Interviewer: The target is a prepilin type IV endopeptidase peptidase domain-containing protein from Actinomycetes.

Its sequence: MILEILAIAFFAKIAWYDIRTQMIKNSDLLATGLILLMLYWRNWLISFLNFTIYLMLYFISQRKLGEGDLKLSIICTLPLSSFFQLMHAVTITWLIGGVFALFKPKASFAFAPFMILGTVLAKFSIP

The starting minibinder: DMHIAYNKAYTKMFKAMLKLAKKMLKELKKELKEAKDKEDKEDLKEQIENKKINIAIIKFMLKLNAFPKAVHLA

Predicted complex (target, then binder):
């Protein structure tokens, strides 16, 4: 209970800070990562797969995807226990974020909220 | 099967996005041909490159959603 509340609070903090600054603090990533590993360490393979997908996207985007977002990808899908959940999270993230990106040709924007939203929606909508 | 239905819906949505992105790219290229100012031309070239990257990402997502069975069947 306490750890789940802290994880939610830190996800909210990461998303809010990214919206305001387009940056992700390494301290927030470390704190959130430790909490998520304590809760969900058994899902490390799903997390590794997510990082691999985002590494490919990082290079496809010619490094326009931020390094903070790439680092976040290591930990943000730890709550997900199946490949199916992972694919939903990634797909939801890029559907919503991709539509936003199509209509924002030059402006930078926060991507962490879309990554977190995709994970939350996949976890609670996919049993 | 529920995840097949989701995958089909997602593929349809990404195909619509791809069609839109290609149309937007075509319009940007037309604007570049009509641009007279150097600054406007450079701005349009940057937008065209960003749209090409968006298209590449959409194509990657379509491939990712096309082979969920292949990844699981190994």

Designer: All structures and binding outcomes here are computer predictions, not measurements.

Interviewer: Is the binder mutation M61→F an upgrade?

Designer: No, more of a predicted sidegrade. In the binder's second helix, phenylalanine keeps methionine's contacts with target V90 and W94 and adds L57, while binder M24 loses target F103. The starting design remains the current lead.

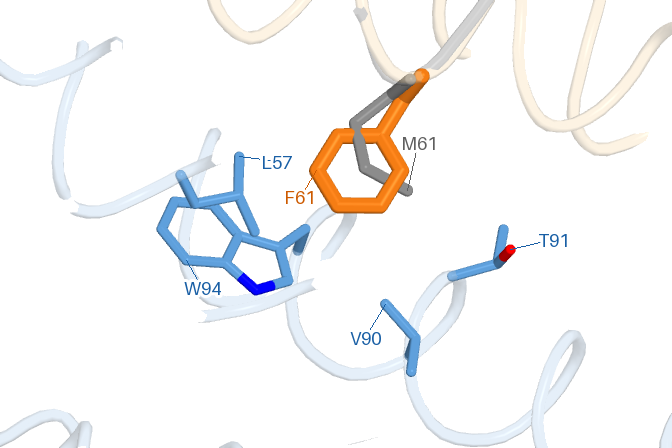
M61→F, with the old side chain gray, the new one orange, and target L57, V90, T91 and W94 blue. In every panel, a dashed line is a polar contact in that particular model; the description keeps to bonds found in a majority of the models.

Interviewer: How does N54→Q alter the interaction?

Designer: It leaves the predicted interaction about the same, so it is not kept. The longer amide still rests against target L102 and adds a hydrogen bond to the A101 backbone, but three contacts disappear elsewhere, perhaps offsetting it.

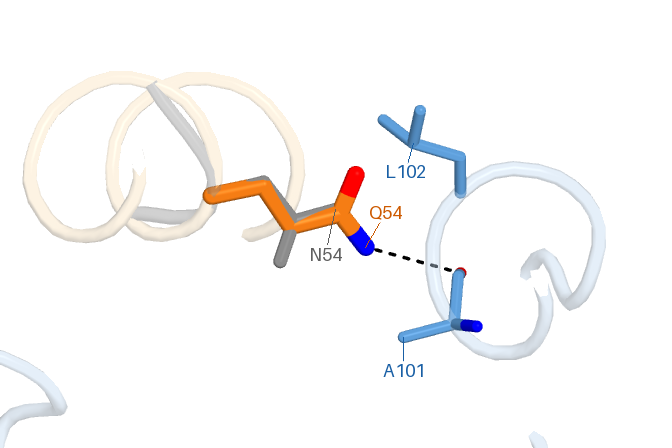
N54→Q beside target A101 and L102.

Interviewer: Suppose H3→V were present. Would this be a poorer binder?

Designer: Yes, a poorer one in the prediction. Both side chains, early in the first helix, touch target F84, although binder M2 loses target P127. The contacts do not clearly explain the drop.

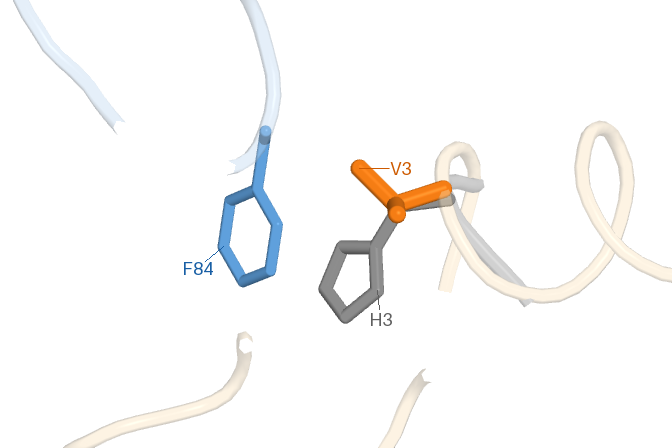
H3→V beside target F84.

Interviewer: Does Y6→Q/F14→E/F60→V push affinity up or down?

Designer: Down, as modelled. Glutamine hydrogen-bonds to target H88 but loses I126, glutamate gives up target T91 and W94, and valine keeps target L57 without M56 or I60. Stripping three aromatic rings from largely nonpolar surfaces probably hurts, though their shares cannot be separated.

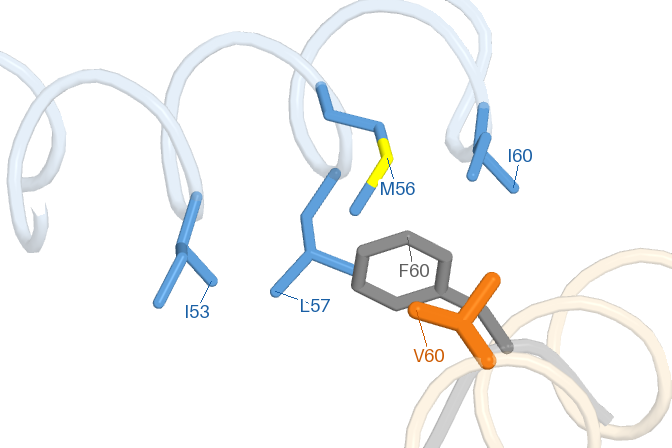
F60→V beside target I53, M56, L57 and I60.

Interviewer: Is F14→M/M17→F/I57→V something I'd regret ordering?

Designer: Probably; predicted binding gets worse. In the current lead, binder F14 and I57 share target W94, while binder M17 lies over target G98, V99 and L102. The variant has no reliably modelled placement, so its contacts cannot supply a reason.

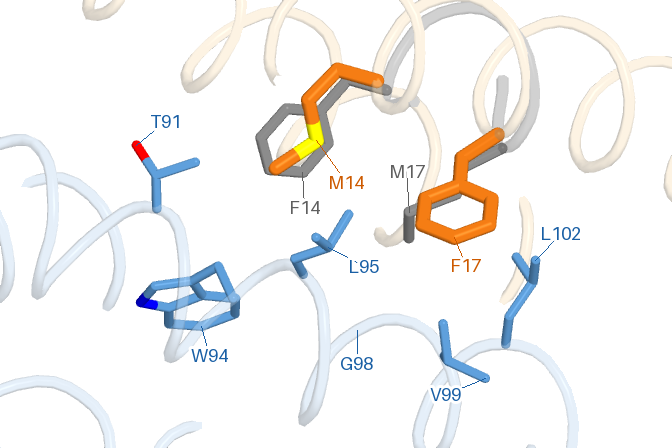
M17→F and F14→M with target T91, W94, L95, G98, V99 and L102.

Interviewer: How does M13→G fare against the current lead?

Designer: About equally, by prediction. Methionine in the first helix leans on target L95, which glycine only grazes, suggesting that this contact is dispensable. The starting design stays.

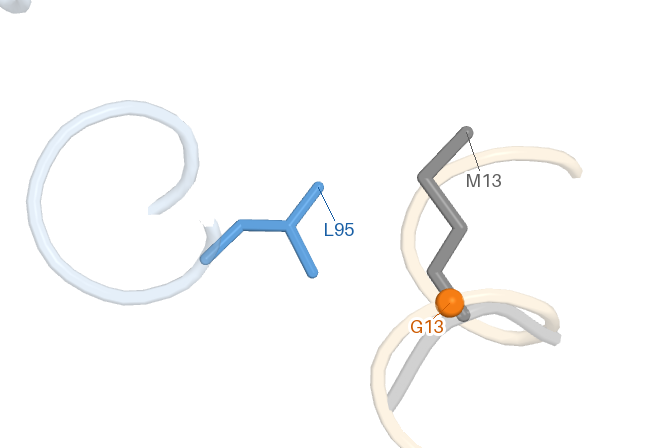
M13→G beside target L95.

Interviewer: Is P68→V an upgrade?

Designer: Yes, a large predicted upgrade, and it becomes the current lead. Proline, late in the second helix, has no stable target contact; valine meets a hydrophobic patch of target F83, F84 and M87. Binder H72 also gains target F84, and binder H3 hydrogen-bonds to target H88. Covering the patch may help, as may removing proline, which cannot donate a helical backbone hydrogen bond.

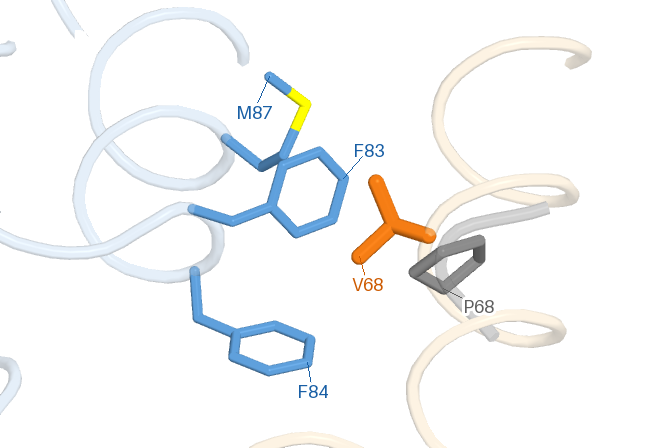
P68→V beside target F83, F84 and M87.

Interviewer: What does H3→P/D43→I/N65→H do to the interaction?

Designer: The predicted interaction is greatly diminished. Proline loses the hydrogen bond to target H88, and isoleucine removes the salt bridge to target K106. Those losses plausibly outweigh the new histidine's hydrogen bond to target T91.

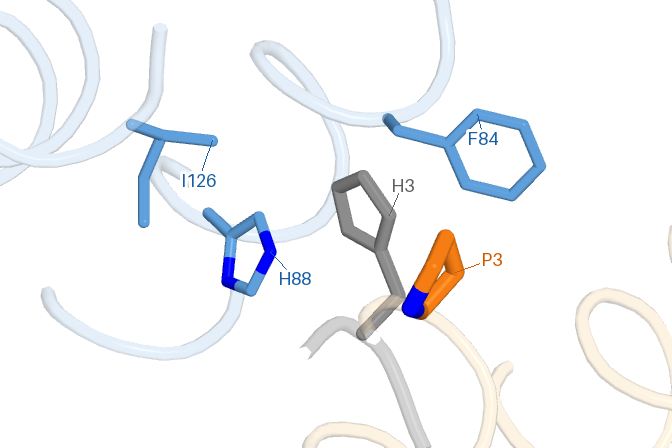
H3→P with target F84, H88 and I126.

Interviewer: With H3→Y/F14→V/I53→G, would the binder be poorer?

Designer: Yes, it is predicted to be far poorer. Tyrosine reaches target I126 but loses the H88 hydrogen bond. Valine leaves target T91 and W94 and scarcely reaches L95, while glycine abandons target S61, Q62 and K64. Thinner packing from both helices is a likely cause.

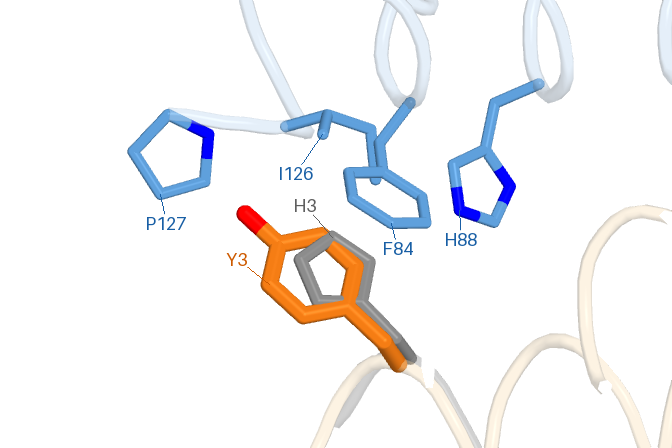
H3→Y with target F84, H88, I126 and P127.

Interviewer: Which way does Y10→H/M61→W/V68→F push affinity?

Designer: Down, in the prediction. Histidine hydrogen-bonds to target T91 instead of H88, and phenylalanine misses target F84, which valine touches. Tryptophan spreads beyond target V90 and W94 onto I53, L57 and T91, but that wider coverage does not rescue the combination.

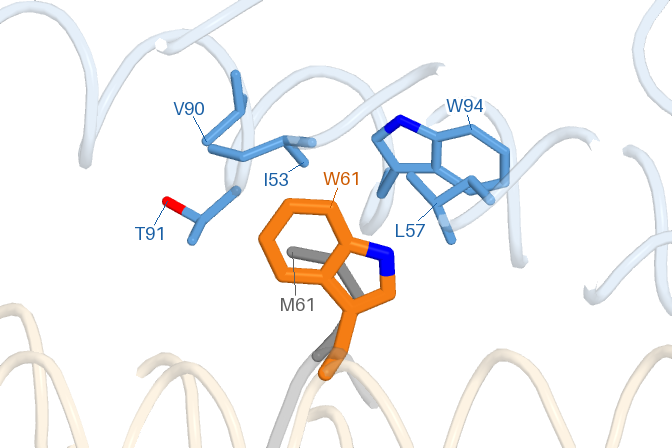
M61→W with target I53, L57, V90, T91 and W94.

Interviewer: Would I regret ordering M61→F now that V68 is in place?

Designer: Not really; expected binding is essentially unchanged. The ring again adds target L57 to V90 and W94, while binder M2 loses target P127. The current lead keeps methionine.

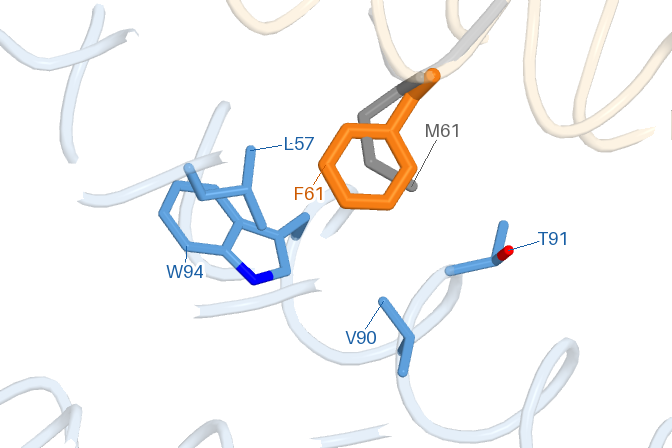
M61→F beside target L57, V90, T91 and W94.

Interviewer: How does K19→R compare with the current lead?

Designer: It is predicted to fare about equally. Neither positively charged side chain holds a target contact from this first-helix position, which fits the lack of effect. Lysine stays.

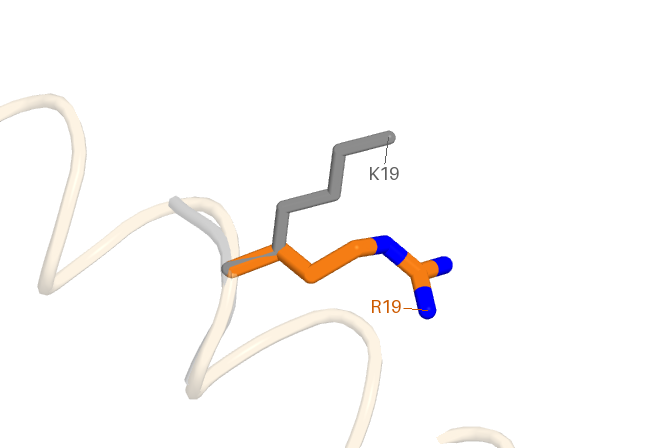
K19→R, with no target residue close enough to draw.

Interviewer: Is Y6→I/K51→F/I53→L an upgrade?

Designer: No, a predicted downgrade. Isoleucine at 6 loses target I126, while leucine preserves the contacts with target S61, Q62 and K64. Phenylalanine trades lysine's hydrogen bond to the target L102 backbone for packing against L102 and P105, and binder N54 loses its contact there. That backbone may prefer a polar partner, but this trial does not isolate it.

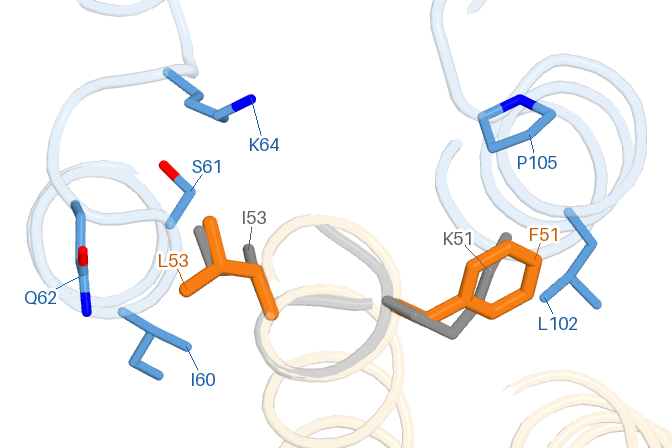
I53→L and K51→F with target I60, S61, Q62, K64, L102 and P105.

Interviewer: How does M2→W/F14→L/L64→M change the interaction?

Designer: The modelled interaction is diminished. Tryptophan lets go of target P127, leucine retains target L95 but loses T91 and W94, and position 64 shifts from target M87 to I53 and V90. Replacing binder F14 again accompanies a decline, suggesting that its ring matters, though other mutations always come with it.

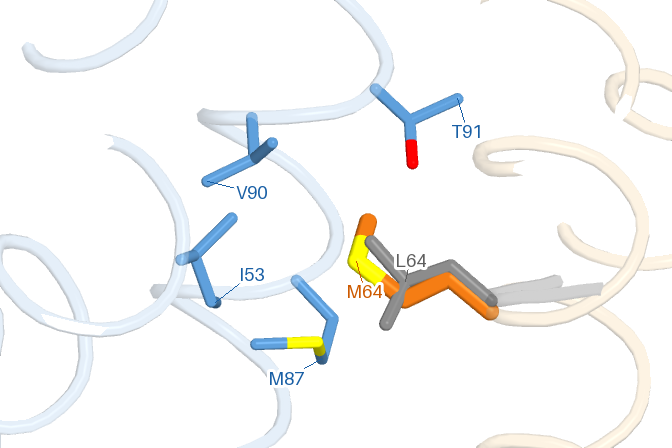
L64→M with target I53, M87, V90 and T91.

Interviewer: Suppose Y6→A were present. Would binding suffer?

Designer: No, it is predicted to be about as good as before. Tyrosine lies against target H88 and I126, whereas alanine only brushes H88. This ring appears unnecessary, so the earlier declines involving position 6 may stem from the accompanying mutations. The current lead is unchanged.

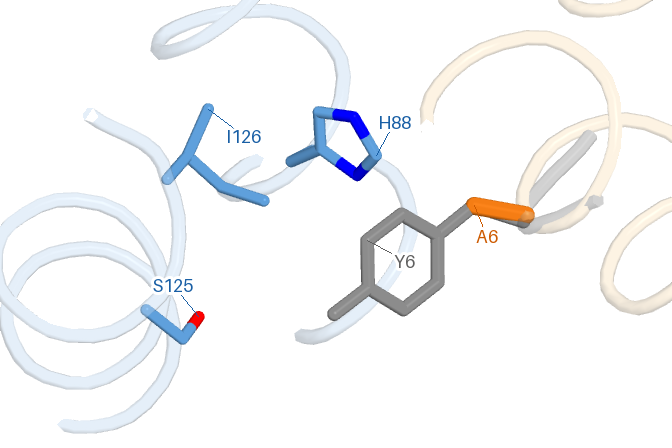
Y6→A with target H88, S125 and I126.

Interviewer: Does L20→I/M61→F/V68→S move affinity up or down?

Designer: Neither direction, it seems from the prediction, so none is carried forward. Position 20 stays against target F103, phenylalanine adds target L57, and serine keeps M87 but loses F83 and F84 on the target. Perhaps removing proline matters more than valine's packing, or perhaps the other mutations compensate.

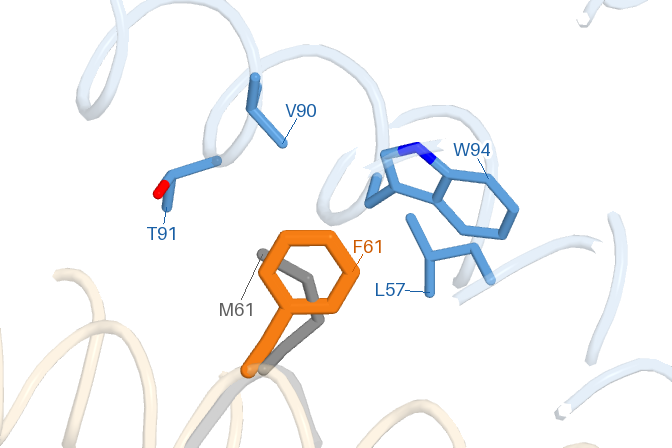
M61→F with target L57, V90, T91 and W94.

Interviewer: Would I regret ordering Y6→F/L20→Q/F60→L?

Designer: Probably; computed binding gets worse. Positions 6 and 20 keep their partners, but leucine at 60 holds only target L57, losing M56 and I60. Valine shows the same loss, so phenylalanine's reach may matter, although neither replacement appears alone.

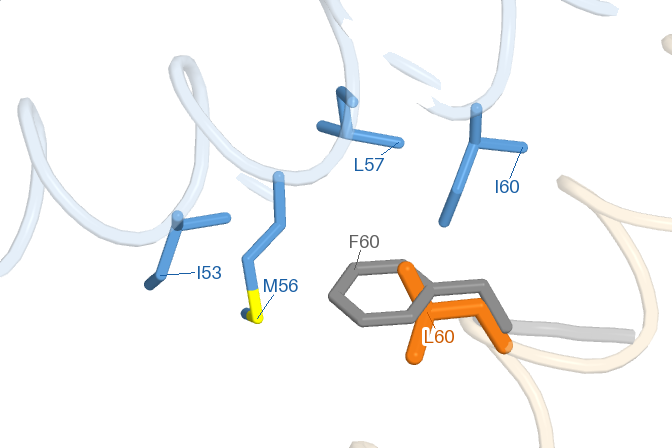
F60→L beside target I53, M56, L57 and I60.

Interviewer: How does N54→Q/M61→F/N65→Q fare against the current lead?

Designer: It fares better in the prediction and becomes the current lead. Binder Q54 adds a hydrogen bond to the target A101 backbone, and phenylalanine extends from target V90 and W94 to L57 and T91. Binder Q65 hydrogen-bonds to target T91, which the shorter asparagine only skims, while binder N50 loses its bond to the target P105 backbone. The first two mutations are neutral separately and N65→Q never appears alone, so the gain could come from Q65 or from the combination.

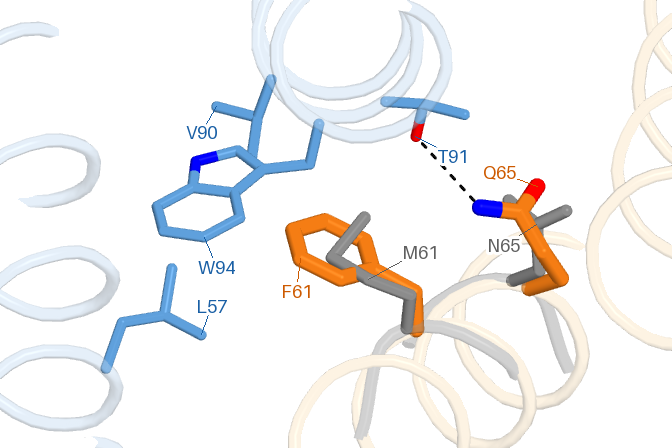
M61→F and N65→Q with target L57, V90, T91 and W94.

Interviewer: Which design is best overall?

Designer: The one carrying N54→Q/M61→F/N65→Q/P68→V. It is predicted to bind far better than the start, with a confidently modelled interface.

Its sequence: DMHIAYNKAYTKMFKAMLKLAKKMLKELKKELKEAKDKEDKEDLKEQIENKKIQIAIIKFFLKLQAFVKAVHLA

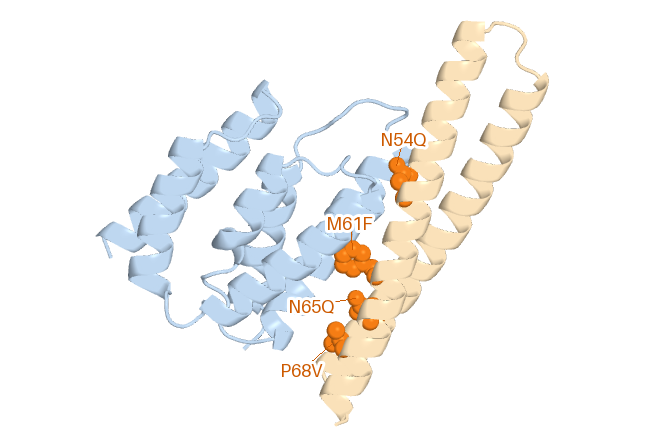
The final complex, with the target pale blue, the binder pale orange, and side chains that differ from the start as orange spheres.

Interviewer: What does this target want from a binder?

Designer: The predictions favor broad hydrophobic coverage of its helices: binder F14 against target T91, W94 and L95, binder F60 against target M56, L57 and I60, and an aliphatic side chain at binder 53. The clearest gain comes from valine replacing proline at 68, beside target F83, F84 and M87, though serine is tolerated in one combination. Binder 61 accepts methionine or phenylalanine, and 6 and 13 can each shrink.

Around that packing, the favored design has polar partners: binder Y10 for target H88, binder D43 for target K106, binder K51 and Q54 for the target backbone at L102 and A101, and binder Q65 for target T91. The predictions disfavor replacing binder H3, shrinking F14 or F60, and making D43 or K51 hydrophobic, though of these warnings only the one for H3 has support from a single mutation.